The target is a response regulator from Pseudomonadota.

Target sequence: MTVQRILIVEDEPLIAMMLEDFVDALGKTCVGTCDTVQSALATIADETPDAVILDVNLSGGEKSWPVADALAEKGIPFVLSSGGDEVVDGHADRPRLSKPFTMDGMEKALAALG

Starting antibody Fv, with the heavy chain (HC) and light chain (LC) each numbered sequentially: VH: QVQLVQSGAEVKKPGSSVKVSCKASGGSISNNLVSWVRQAPGQGLEWMGWIIHFLDQTNYAQKFQGRVIITADESSNTAYMELNSLKSEDTAVYYCAKSSPTSEYTGGVRYYFYIDIWGQGTMVTVSS VL: DIVLTQTPLSLPVSLGDQASISCRSSQSVRDKSGHKYIHWYLQKPGQSPKLLIYKTSDRASGVPDRFSGSGSGTDFTLKISRVEAEDLGVYFCSQLGFLFPTTFGAGTKLELK

Every structure and effect on binding described here came from computation, not from experiment.

## Design 1: HC L55F and Y111I

In the starting template, HC L55 lay against target I15 and K99. HC Y111 hydrogen-bonded to the target's E10 backbone and contacted P13, A16, M17 and T33. Mutating both brought a large predicted loss. The complex could not be modelled reliably, leaving the cause uncertain, although isoleucine can supply neither tyrosine's ring nor its hydroxyl.

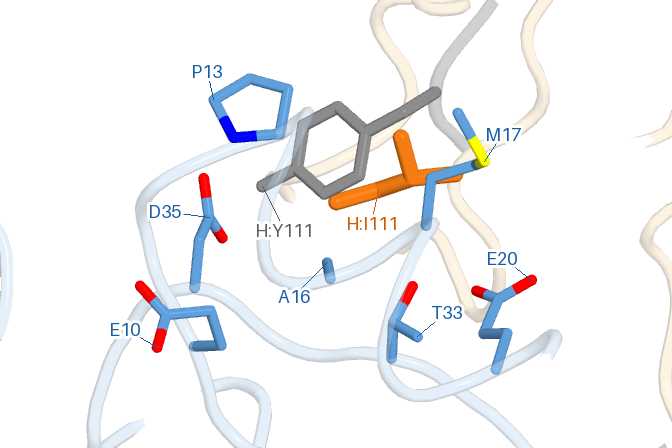
HC Y111I near target E10, P13, A16, M17 and T33, with the old side chain gray, the new one orange and target residues blue. Each close-up shows one of several predicted models, with close polar atoms joined by dashes; the description keeps to bonds found in a majority of the models.

## Design 2: HC F54M and LC F98L

HC F54 touched target E12 and L14, and its backbone hydrogen-bonded to target K99. LC F98 covered target L14, M17 and M18. Predicted affinity was essentially unchanged, and the template stayed. HC M54 kept only E12 and LC L98 lost L14, but HC P101 picked up L14 and the LC L99 backbone bonded to target D21, perhaps compensating.

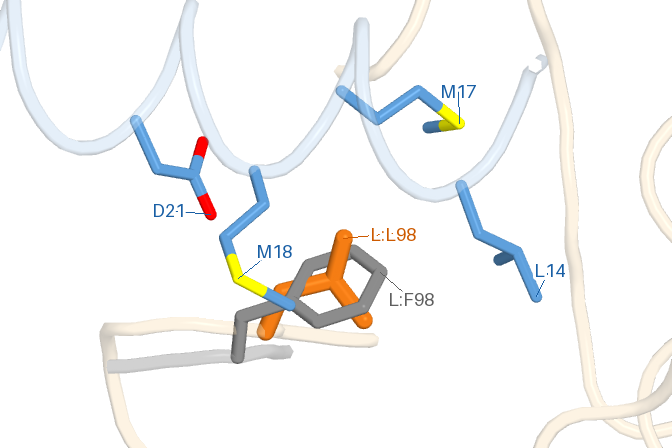
LC F98L with target L14, M17, M18 and D21.

## Design 3: HC G107L and LC K32R

HC G107 grazed target T43, and LC K32 hardly reached target E20. The double mutant was a better predicted binder and became the template. HC L107 rested against target A42, T43 and D46, while LC R32 met target C30. Leucine plausibly covered helix surface beyond glycine's reach, though either mutation could have contributed.

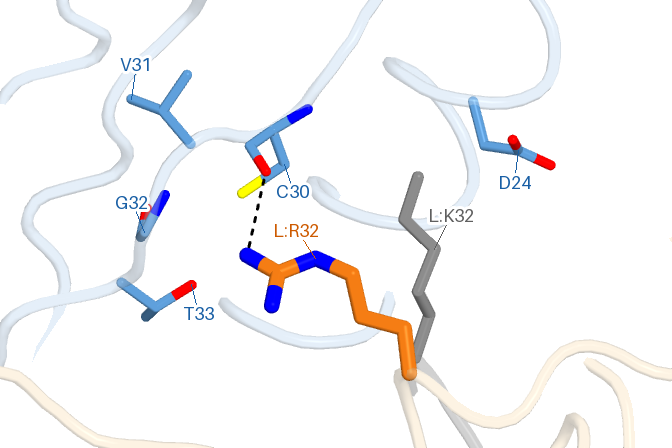
LC K32R with target D24, C30, V31, G32 and T33.

## Design 4: HC N31R and F113I

HC N31 only brushed target L14, whereas HC F113 sat against L14 and M17. Together the mutations were predicted to boost binding, and both were carried forward. HC R31 formed a salt bridge with target E12, a likely though unisolated source of the gain. HC I113 retained M17, HC F54 left L14, and HC P101 reached both of these target residues. The LC F98 backbone also bonded to target D21.

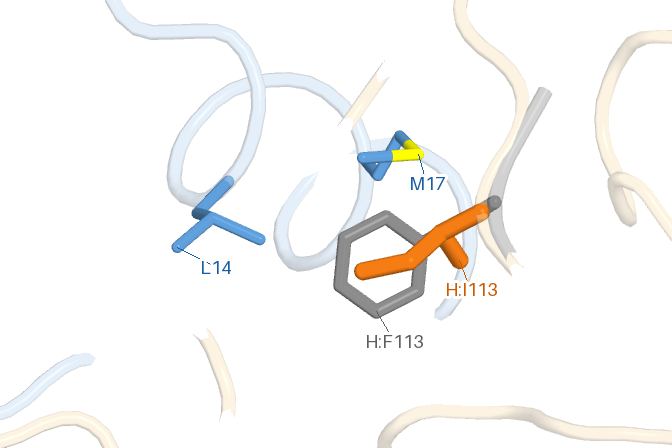
HC F113I with target L14 and M17.

## Design 5: HC N32S and G108L, LC S33N

All three original residues made glancing contacts: HC N32 with target L14, HC G108 with target T33, C34 and T43, and LC S33 with target E20, D21, D24 and C30. Predicted affinity was far lower, so the mutations were dropped. HC S32 still grazed L14, and LC N33 had no stable partner. HC L108 met target G32 and T43, but HC L107 lost target A42 and T43, and HC Y105 no longer lay against target D35. Replacing the flexible glycine may have displaced this part of CDR-H3.

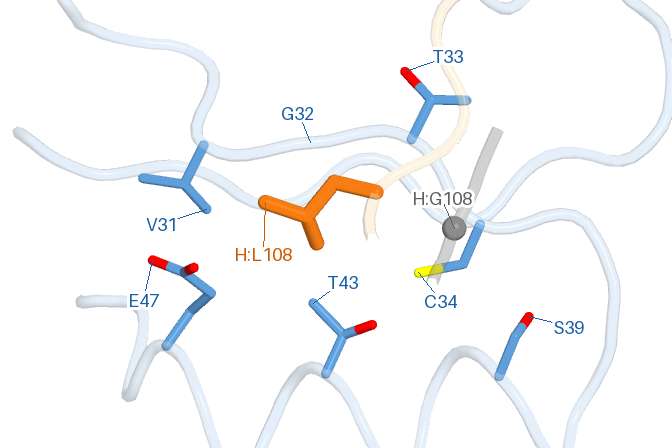
HC G108L with target G32, T33, C34 and T43.

## Design 6: HC P101T and Y105R, LC Y37L

HC P101 contacted target P13, L14 and M17, and HC Y105 lay against target D35 and hydrogen-bonded to it. LC Y37 had no consistent target contact. A predicted gain made this design the template. HC T101 kept P13 and M17, HC R105 formed a salt bridge with D35, and LC L37 remained unengaged. Charge pairing was a plausible reason, but the three effects were not separated.

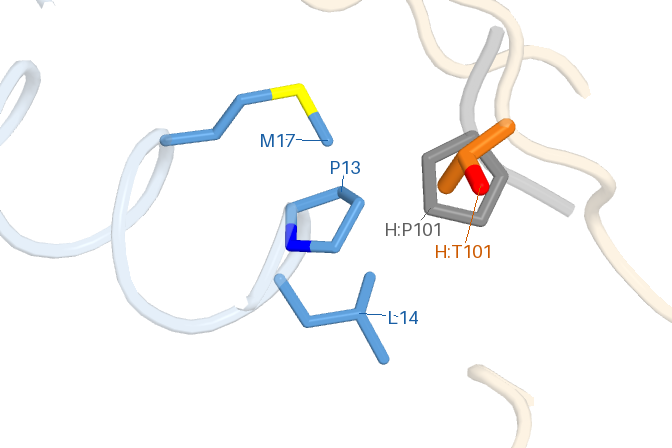
HC P101T with target P13, L14 and M17.

## Design 7: HC R105Y and LC H35F

This design reverted HC R105, the partner of target D35, and replaced LC H35, which touched target M17 and hydrogen-bonded to E20 and D21. Predicted binding held level, and the template was retained. HC Y105 regained its hydrogen bond and close contact with D35, while LC F35 made no lasting contact. The contacts did not explain why losing histidine's bonds was tolerated, but arginine at HC 105 appeared dispensable in this setting.

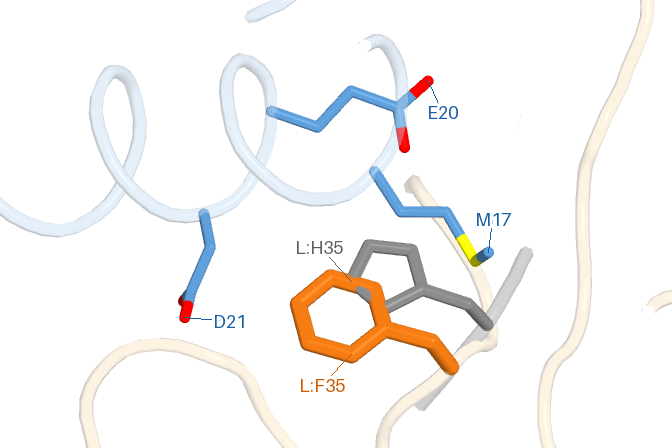
LC H35F with target M17, E20 and D21.

## Design 8: LC K36R and F98L

LC K36 formed salt bridges with target D21 and D24, and LC F98 contacted target L14, M17, M18 and D21. There was no clear predicted gain or loss, and neither mutation was kept. LC R36 paired only with D24. LC L98 held M17, M18 and its backbone bond to D21, while LC L99 and F100 added contacts with D21. As in design 2, leucine seemed adequate against the methionines.

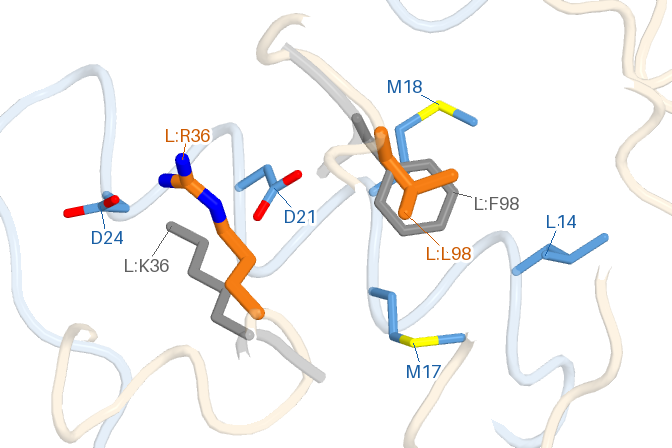
LC F98L and K36R with target L14, M17, M18, D21 and D24.

## Design 9: LC R32I and G97T

In the template, LC R32 leaned on target V31 and hydrogen-bonded to its backbone, while LC G97 skimmed target D21. The design was neither a better nor a poorer predicted binder and was set aside. LC I32 lost regular contact, and LC T97 stayed marginal. The arginine therefore seemed to add little, hinting that HC G107L had mattered more in design 3.

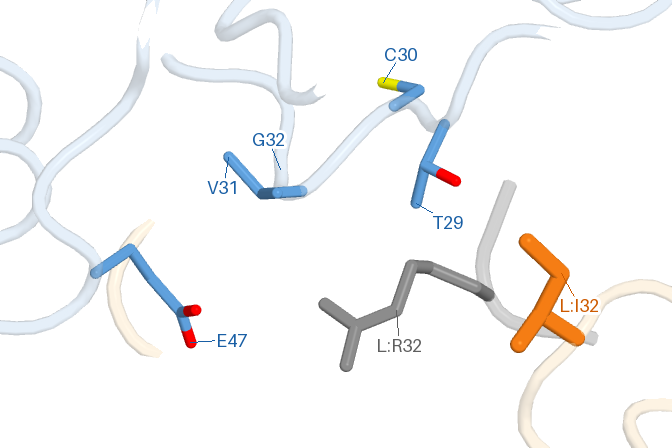
LC R32I with target C30, V31 and G32.

## Design 10: HC L55K and Y111R, LC R30K

HC L55 touched target I15, HC Y111 bonded to the target's E10 backbone amid P13, A16, M17 and T33, and LC R30 paired with target D24. The mutations were predicted to diminish binding sharply and were discarded. HC K55 kept I15 but put a positive charge beside target K99. HC R111 retained only M17, LC K30 disengaged, and HC L107 and V109 lost contacts too. Charge repulsion and the missing tyrosine were both plausible causes.

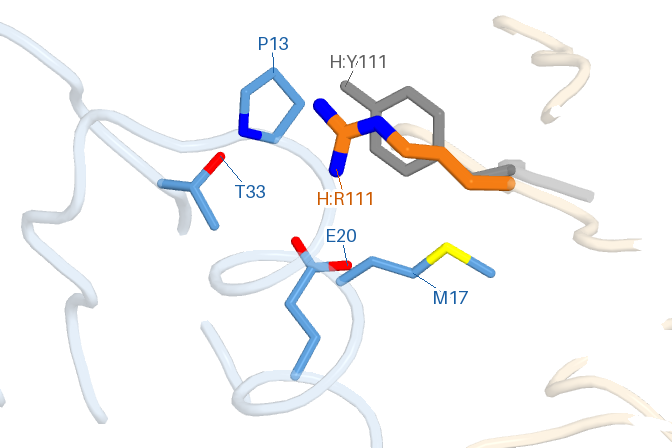
HC Y111R with target P13, M17, E20 and T33, the old binder overlaid on the new pose.

## Design 11: LC R30V and R32S

These mutations removed the LC R30 salt bridge to target D24 and the LC R32 bond to the target's V31 backbone. Predicted affinity hardly moved, and the template stood. LC V30 had no regular partner, and LC S32 just reached target C30. Exposed polar contacts compete with water, which may explain their small worth here. The result also pointed to the HC mutations as the problem in design 10.

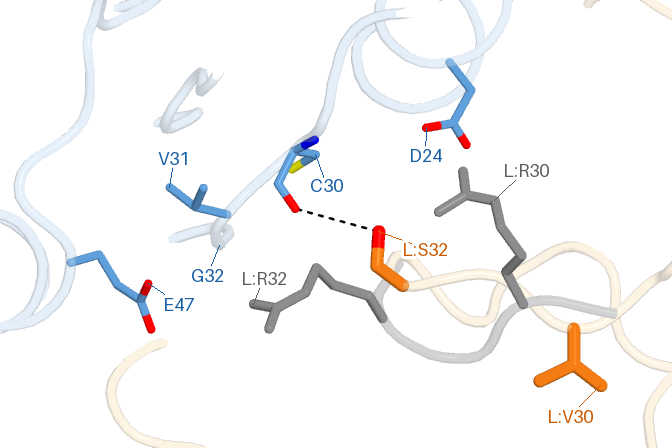
LC R32S and R30V with target D24, C30 and V31.

## Design 12: HC I52F and G108K

HC I52 rested on target L14, and HC G108 lightly touched target T33, C34, S39 and T43. The pair gave a predicted loss and was not adopted. HC F52 kept L14, while HC K108 bonded to the target's V31 backbone, contacted T43 and formed a salt bridge with E47. However, HC F54, L107 and Y111 lost target E12, D46 and T33, respectively. Added bulk at either site may have shifted neighbours enough to outweigh the new bonds.

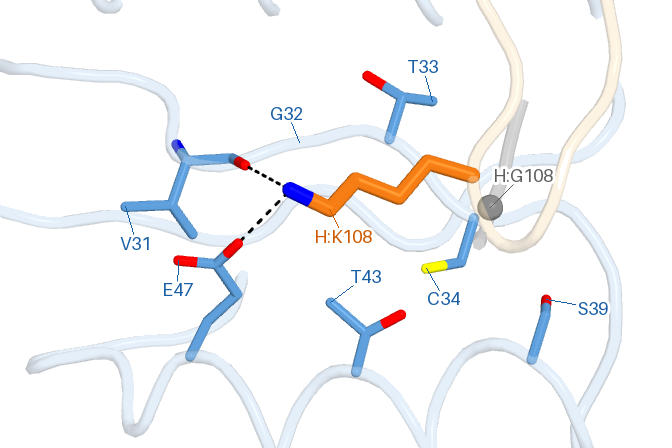
HC G108K with target V31, T33, T43 and E47.

## Design 13: HC N32S and T101V

HC N32 was at the fringe of target L14, and HC T101 contacted target P13 and M17. Predicted binding matched the template, which was kept. Both replacements preserved these contacts, suggesting that threonine's hydroxyl was unnecessary beside the nonpolar patch. HC N32S also became an unlikely explanation for the loss in design 5.

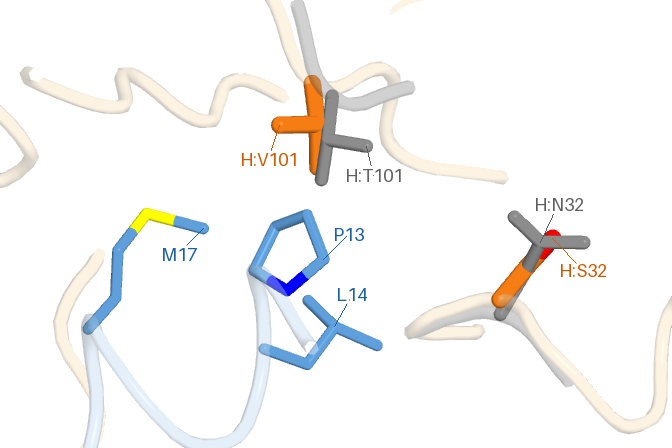
HC T101V and N32S with target P13, L14 and M17.

## Design 14: HC L107S and V109S

HC L107 covered target A42, T43 and D46. HC V109 lay along target T33, C34 and D35, with a backbone-to-backbone hydrogen bond to T33. The double serine mutant was a poorer predicted binder and went no further. Only the backbone bond survived at these positions, so lost nonpolar contact was the likely cost.

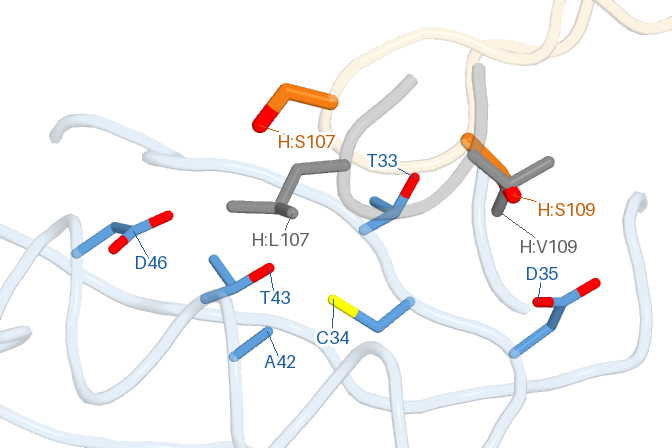
HC V109S and L107S with target T33, C34, D35, A42, T43 and D46.

## Design 15: HC N32D and Y112F

HC N32 and Y112 made only faint contact with target L14 and M17, respectively. The mutations left predicted affinity about the same and were not retained. Both new residues remained peripheral, probably too loosely engaged for an added charge or missing hydroxyl to matter.

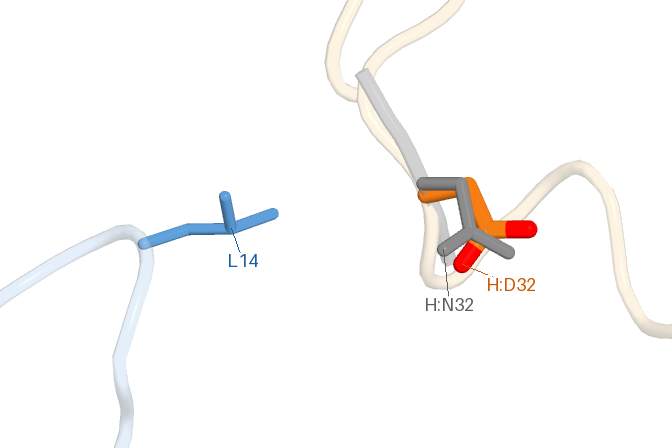
HC N32D with target L14.

## Design 16: HC T101N and V109A

HC T101 sat against target P13 and M17, and HC V109 against target T33, C34 and D35. Predicted affinity was lower, leaving the template in place. HC N101 lost M17, and HC A109 kept only the backbone bond to T33. New LC R32 contacts, including a salt bridge with target E20, did not make up the difference. As in design 14, shrinking the valine may have been costly, though the more polar asparagine could share the blame.

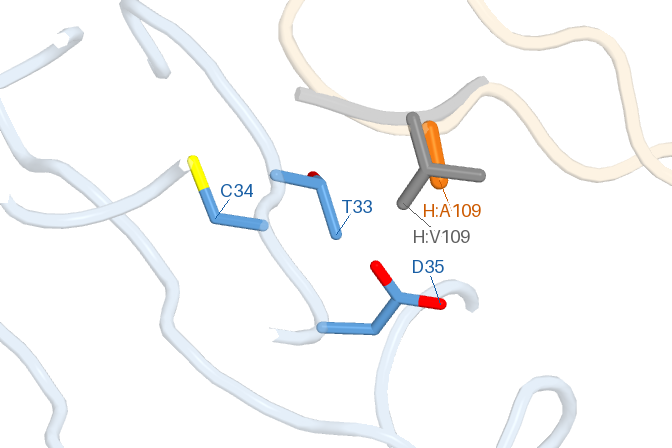
HC V109A with target T33, C34 and D35.

## What the predictions favor

Design 6 was the best overall, with a confidently modelled interface and a large predicted gain over the start. It carried HC N31R, P101T, Y105R, G107L and F113I, plus LC K32R and Y37L.

Final sequence: VH: QVQLVQSGAEVKKPGSSVKVSCKASGGSISRNLVSWVRQAPGQGLEWMGWIIHFLDQTNYAQKFQGRVIITADESSNTAYMELNSLKSEDTAVYYCAKSSTTSERTLGVRYYIYIDIWGQGTMVTVSS VL: DIVLTQTPLSLPVSLGDQASISCRSSQSVRDRSGHKLIHWYLQKPGQSPKLLIYKTSDRASGVPDRFSGSGSGTDFTLKISRVEAEDLGVYFCSQLGFLFPTTFGAGTKLELK

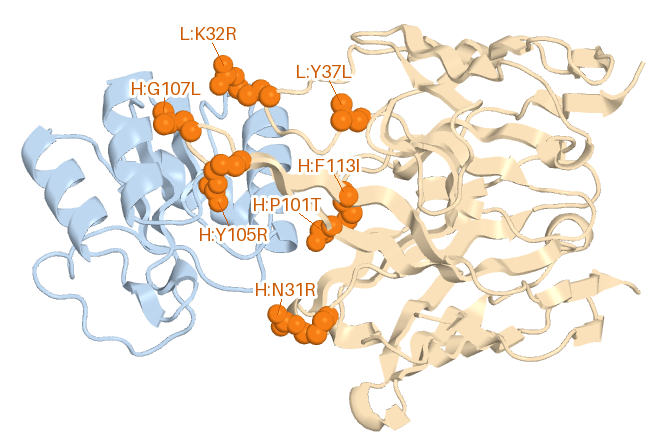
The final complex, with the target pale blue, the binder pale orange and side chains differing from the start as orange spheres.

Because mutations always came in groups, the preferences at single positions were inferred. The predictions favored nonpolar cover for the target helix bearing P13, L14, M17 and M18, supplied by HC I52 and I113, phenylalanine or leucine at LC 98, and threonine or valine at HC 101. CDR-H3 appeared to carry much of the interface, with tyrosine at HC 111 reaching the target's E10 backbone, valine at HC 109 along target T33 to D35, and leucine at HC 107 against target A42, T43 and D46.

Among the polar contacts, the predictions favored arginine at HC 31 opposite target E12 and arginine or tyrosine at HC 105 opposite target D35, while CDR-L1 tolerated losing several bonds. They argued against replacing HC Y111, enlarging HC G108, shrinking HC L107 or V109, or placing a positive charge at HC 55 beside target K99.